The binder covered a broad surface of 2,3-dehydroadipyl-CoA hydratase from Bradyrhizobium, taking in the N-terminal segment, an exposed strand, the hydrophobic face of the helix after it, and nearby basic side chains.

Target sequence: MFMPAARLGLHYYKSGIARYVARLGVDNAKKLFLTAEKIGAAEMLRIGYLTAVVPAEALDEEVDRLATILAGNAPVAMRGMKRTINEFARGKLDEEAADRRHRESMRGAEIKEGIKAFSEKRPPRF

Starting 77-residue minibinder: GFEVRVRVVKILGILIMAIRVRSGDSDEHLIFLSDYDDDDDDDYYFFWFPSEDDDEYLQLEYNAKSDEYFPRFYPNQ

Here is the predicted structure of the unmutated complex.
Amino acid sequence: MFMPAARLGLHYYKSGIARYVARLGVDNAKKLFLTAEKIGAAEMLRIGYLTAVVPAEALDEEVDRLATILAGNAPVAMRGMKRTINEFARGKLDEEAADRRHRESMRGAEIKEGIKAFSEKRPPRF
Amino acid sequence: GFEVRVRVVKILGILIMAIRVRSGDSDEHLIFLSDYDDDDDDDYYFFWFPSEDDDEYLQLEYNAKSDEYFPRFYPNQ
């Protein structure tokens, strides 16, 4: 994999660059964009460009595993935390909203089910 | 040439993208986790793969709104 923009004389689009910076950090993003060097899967994993690298025969199983995990977790808490993570990464954190989501989760239906399912040694039903 | 396989799963505003790109003896198996938001206009993802012998490259475009992907092949210089 590589980012060929510098070799082509192309200034990459700003929201795409922002996505790389948020994902890789400034130093890795500069290296990738400015050198246009080829990087292998191990380097891509090391810098956070990829979430996982698996053998070809395990690819569908890993996708299904991740999908099953996400589908089994608390959807309100997940959506709220995703929003907070994204706002933080973009330098636009709404602190009051994040604190409210935290407080609401502590007295919400999801945490009550999560605690109950844990004490009953069963999967939670969200 | 290239052989490309893409699988996308969308769950709770998360994209799980599995991409396999094969060129000659080179074979890459990649999992990319990203956000998805139906009300955001920035729904394009681009991936770039050089061929094994460096004489061409693949641009893979994914549009999260349409859930479509487009491989494009370019000479390398």

All structures and outcomes here were computed, and none was measured in an assay. Each mutant was built from and compared with the reference, the best design up to that point. Mutations always refer to the binder.

The E28F and D35I changes together were predicted to hurt binding. Binder D35 had hydrogen bonded to target N86, which isoleucine could reach only through its backbone, while position 28 stayed at the fringe of the interface. Losing a polar side chain there may have been the cost, though the two mutations were not separated.

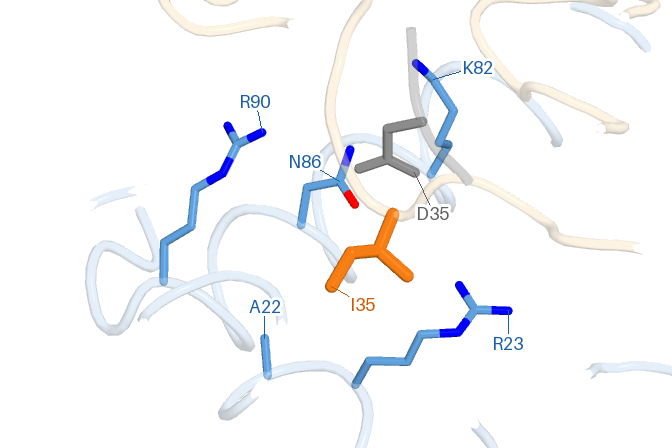
D35I is shown with target R23, K82, N86 and R90, with the old side chain gray, the new one orange and target residues blue. Only one of the repeated predictions is pictured each time, with dashes for its possible hydrogen bonds; the text counts only contacts that most of the models share.

In the model, F32V appeared to leave the binder worse at binding the target. The ring of binder F32 had rested against target R23, whereas valine only grazed it and target Y49, L50 and T51. Valine was probably too short to cover the arginine.

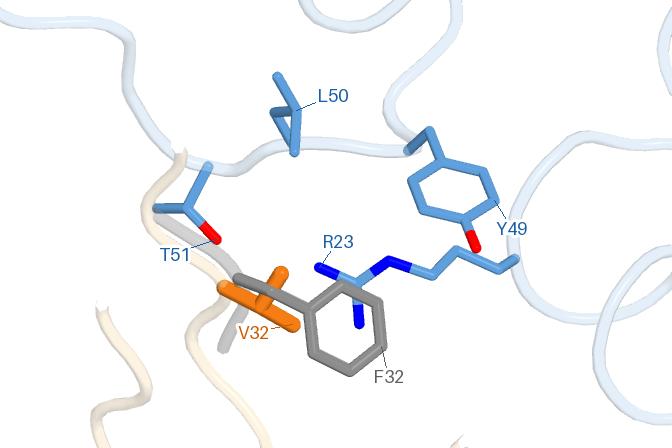
F32V is shown with target R23, Y49, L50 and T51.

Under R7Q with Y57D, predicted affinity fell sharply, and the complex could not be modelled reliably. Binder R7 had formed salt bridges with target D60 and D64, and binder Y57 had lain against target F2. Glutamine lacks the charge and aspartate the ring, so either loss could have mattered.

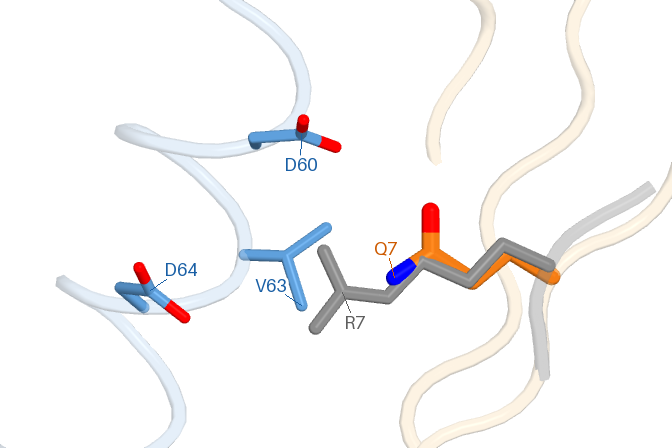
R7Q is shown with target D60, V63 and D64.

With L12E and Y45E made, the binder was expected to bind worse. Binder E12 kept the leucine's contacts with target P75 and M78 and added a salt bridge to target R79. Binder E45 paired with target R19, against which the tyrosine had packed. The new charge pairs apparently did not make up for the lost nonpolar surface.

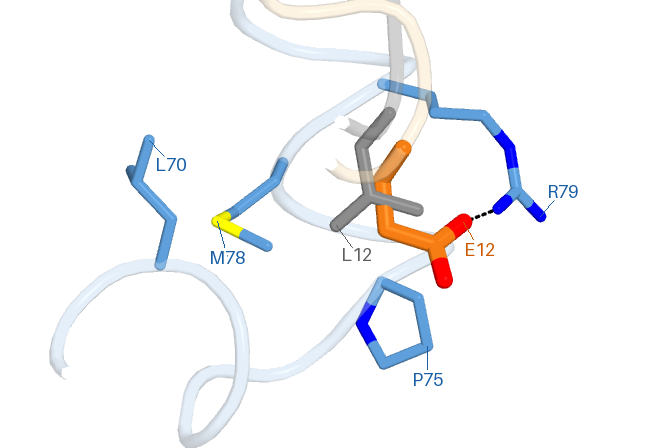
L12E is shown with target L70, P75, M78 and R79.

The computed effect of F32N with P50T was unfavorable. Binder N32 hydrogen bonded to the backbone of target Y49 but gave up the packing on target R23. Binder T50 kept the proline's contacts with target F2 and K38 and lost target M1. The result agreed with F32V in suggesting a need for the ring, although P50T may have contributed.

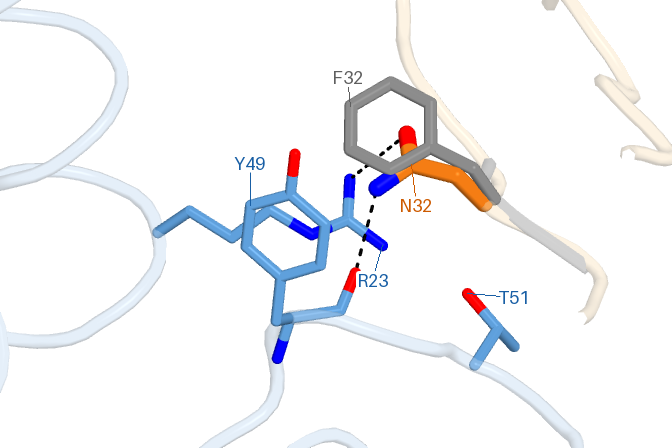
F32N is shown with target R23, Y49 and T51.

The I11R and Y44F changes were predicted to hurt binding badly, leaving no dependable placement for the binder. Binder I11 had sat on target A67, L70 and A71, a nonpolar patch poorly suited to a long, charged side chain. Binder Y44 had bonded to target R19 through its backbone, which phenylalanine shares, so I11R was the likelier cause.

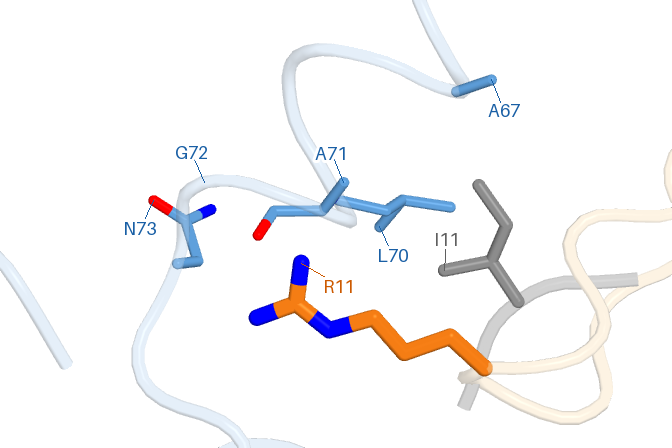
I11R, laid onto the earlier design's pose, is shown with target A67, L70 and A71.

Y44I appeared to leave the modelled binder about as good as before. The backbone hydrogen bond to target R19 survived, although binder D42 lost its bond to target S15. The tyrosine side chain seemed to add little, but the mutation offered no clear gain and was not kept.

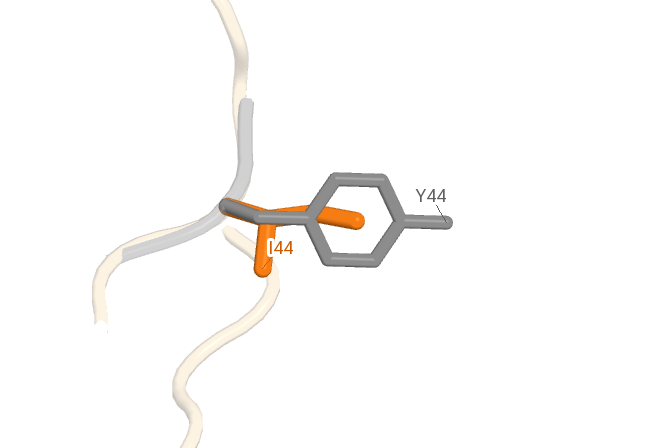
Y44I is shown alone, with no target residue close enough to be drawn.

Under V9S, computed affinity dropped steeply, and the model could no longer settle on a binding mode. Binder V9 had packed against target V63 on the helix face. Serine is smaller and polar, so this small hydrophobic contact was probably essential, though valine may also have steadied the binder's own strand.

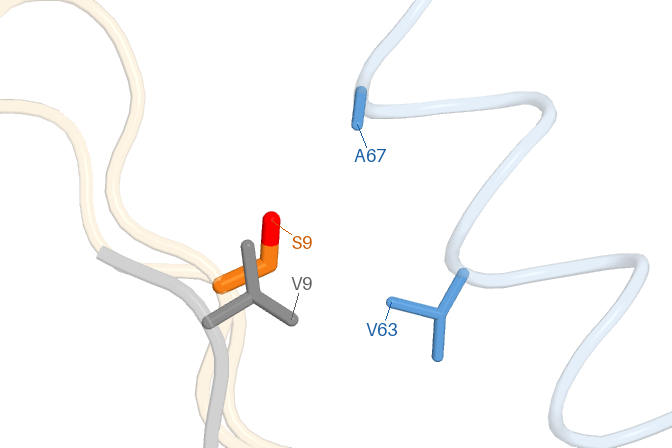
V9S is shown with target V63 and A67.

Given A18T and D54T, the binder was expected to bind far worse, and its position on the target became uncertain. Binder A18 had lain against target L59, while binder D54 had only brushed target K38. A branched threonine may have crowded the helix, but D54T could not be ruled out.

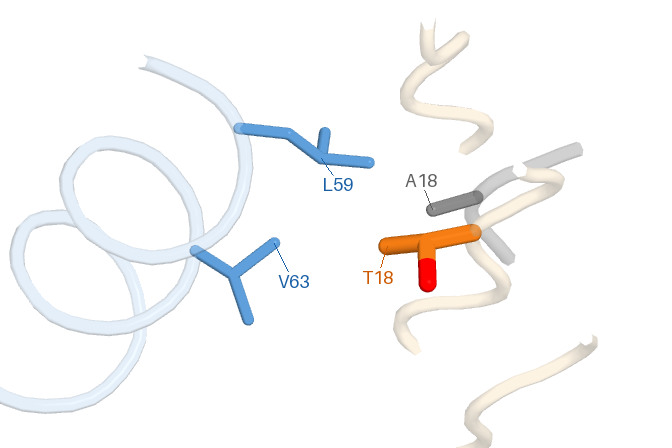
A18T is shown with target L59 and V63.

The predicted effect of A18G with P50L was favorable, and this mutant became the reference. Binder G18 made only slight contact with target L59 and V63, and binder L50 packed against target F2 and K38 without the proline's contact to target M1. Binder H29 gained a backbone hydrogen bond with target V54 and packing against target V54 and P55. Removing the methyl group may have let the binder settle closer and extend its strand pairing, though neither mutation was tested alone.

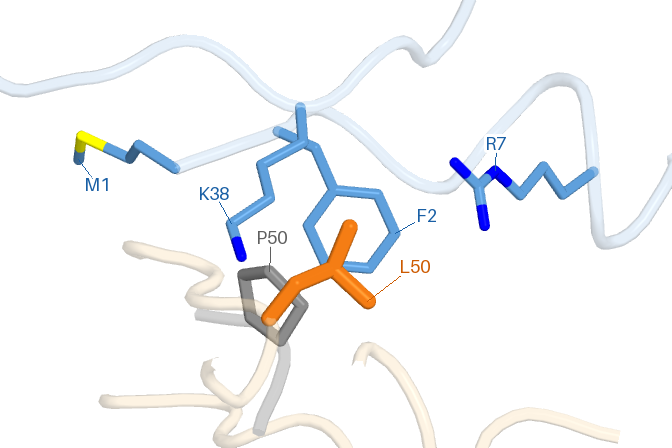
P50L is shown with target M1, F2, R7 and K38.

The H29N change was predicted to help binding and was carried into the reference. Asparagine kept the histidine's backbone bond with target V54 and its packing on target V54, P55, A56 and L59. Elsewhere, binder N76 gained a hydrogen bond to target R7. The unchanged local contacts did not explain the improvement.

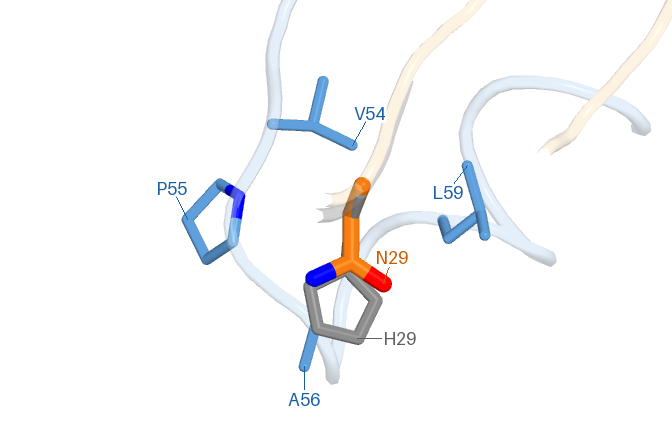
H29N is shown with target V54, P55, A56 and L59.

In the model, L50F with E52S appeared to weaken binding. Binder L50 had fitted against target F2 and K38, but phenylalanine only skimmed target M1 and F2, suggesting a poorer fit. Position 52 remained peripheral. The binder's acidic loop also rearranged, losing salt bridges to target K82 and R90 while gaining one to target R19.

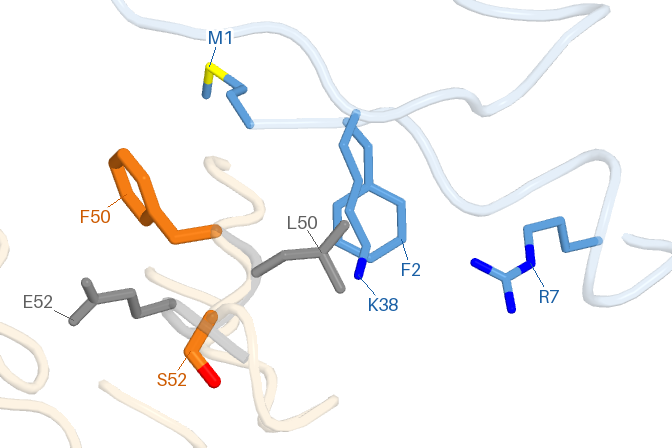
L50F and E52S are shown with target M1, F2, R7 and K38.

Under G13M with L30E, predicted affinity went down greatly, and no trustworthy complex emerged. Binder L30 had packed on target L50 and V53, an unwelcoming setting for a carboxylate. Binder G13 lay in a loop and had bonded through its backbone to target K82 in the starting design. Burying a charge or straining that loop could each account for the result.

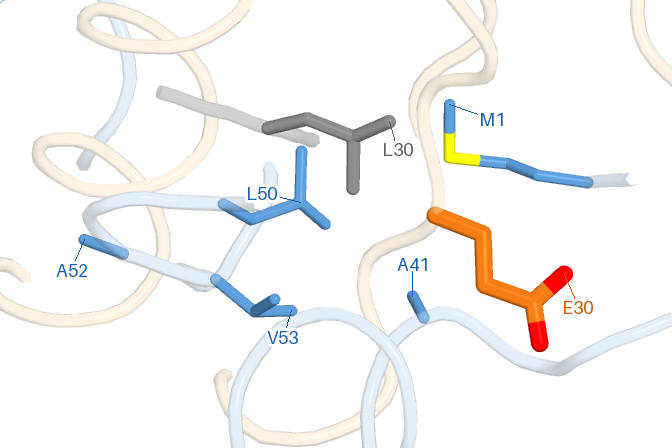
L30E, laid onto the earlier design's pose, is shown with target M1, L50 and V53.

With E28V and D35E in place, the binder was expected to bind less well. Position 28 hardly reached the target either way. Binder E35 kept the hydrogen bond to target N86 but traded the aspartate's salt bridge with target K82 for one with target R90, which binder D41 released. Aspartate's shorter reach may have suited the site, but both replacements tried at 35 came with the loss of binder E28.

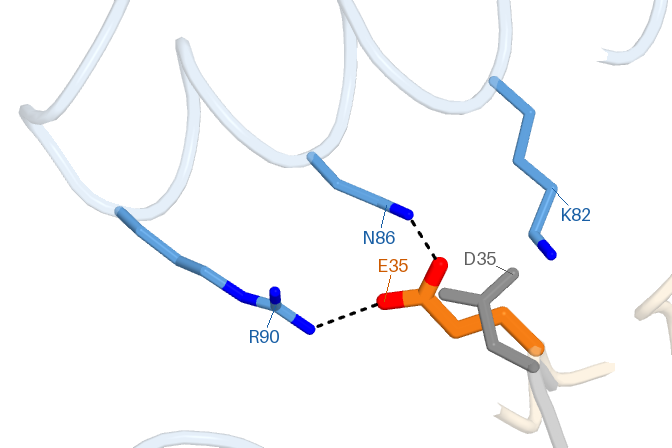
D35E is shown with target K82, N86 and R90.

The computed effect of R20M with L33N was unfavorable. Position 20 stayed at the edge of the interface, and binder N33 kept the leucine's backbone bonds to target R23 and T51 and its packing on T51. Binder N29 and L30 lost contact with target L59 and V53, respectively. The local contacts explained little, although a polar amide may have been costly to bury.

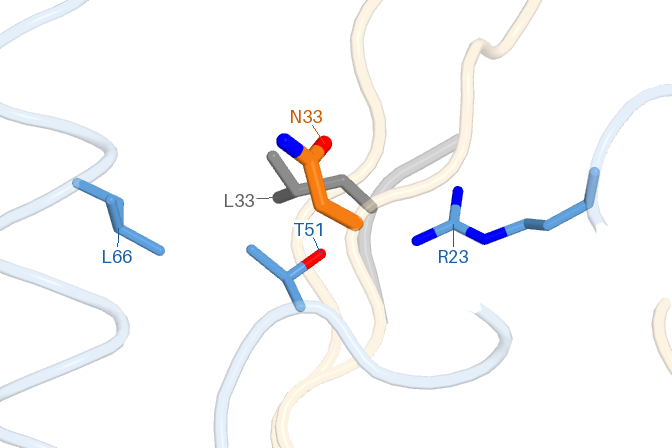
L33N is shown with target R23, T51 and L66.

The L30I and L33M changes were predicted to help binding, and both entered the reference. Binder I30 stayed on target L50 and exchanged target V53 for M1, while binder M33 preserved the leucine's contacts. Binder I31 gained target V63 but lost packing on target T51, and binder D42 engaged target Y13 and R19. Both mutations kept the strand hydrophobic and may have refined its fit, but their shares of the gain were unknown.

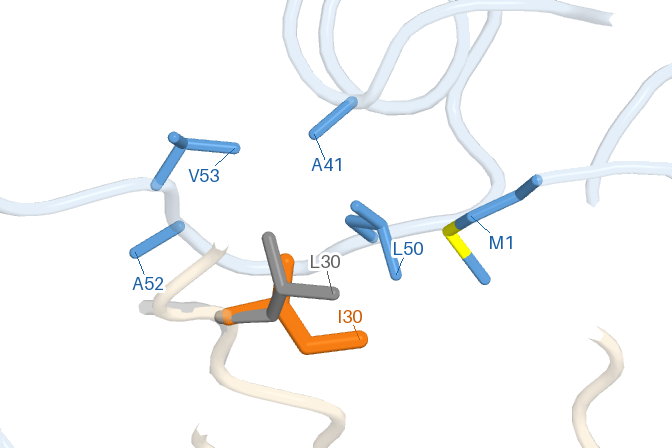
L30I is shown with target M1, A41, L50, A52 and V53.

The best design overall carried A18G, H29N, L30I, L33M and P50L. It had a confidently modelled interface and was predicted to bind far better than the starting design.

Final sequence: GFEVRVRVVKILGILIMGIRVRSGDSDENIIFMSDYDDDDDDDYYFFWFLSEDDDEYLQLEYNAKSDEYFPRFYPNQ

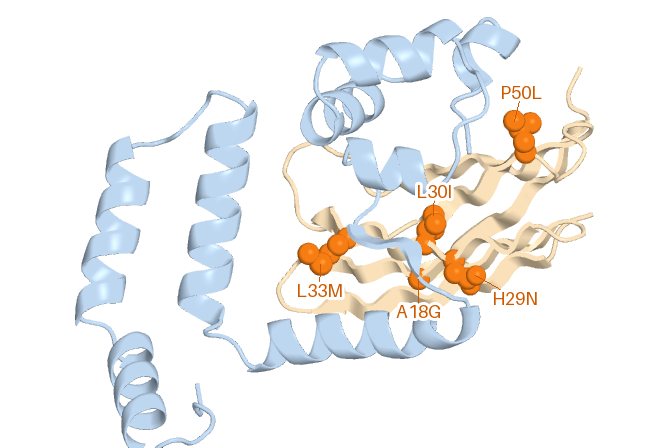
The whole final complex is shown with the target pale blue, the binder pale orange and side chains that differ from the start as orange spheres.

Overall, the predictions favored a binder that paired its backbone with target T51, A52 and V54 and covered the adjacent helix with nonpolar side chains. That meant valine at binder 9, isoleucine at 11, 14, 16 and 31, and very little bulk at 18. Along the pairing strand, the preferred binder residues were asparagine at 29, hydrophobic side chains at 30 and 33, and phenylalanine at 32 against target R23. Binder W48, L50 and Y57 enclosed target F2. Around these contacts, the favored design set binder R7 against target D60 and D64, and its aspartates against target R19, K82 and R90.

The predictions argued against polar or charged side chains on the hydrophobic patches, even where they made new salt bridges, and against shrinking binder 32 or enlarging 18 or the leucine at 50. The evidence was firmest for binder positions 9, 29 and 32, and for tolerance at 44, because these were mutated singly.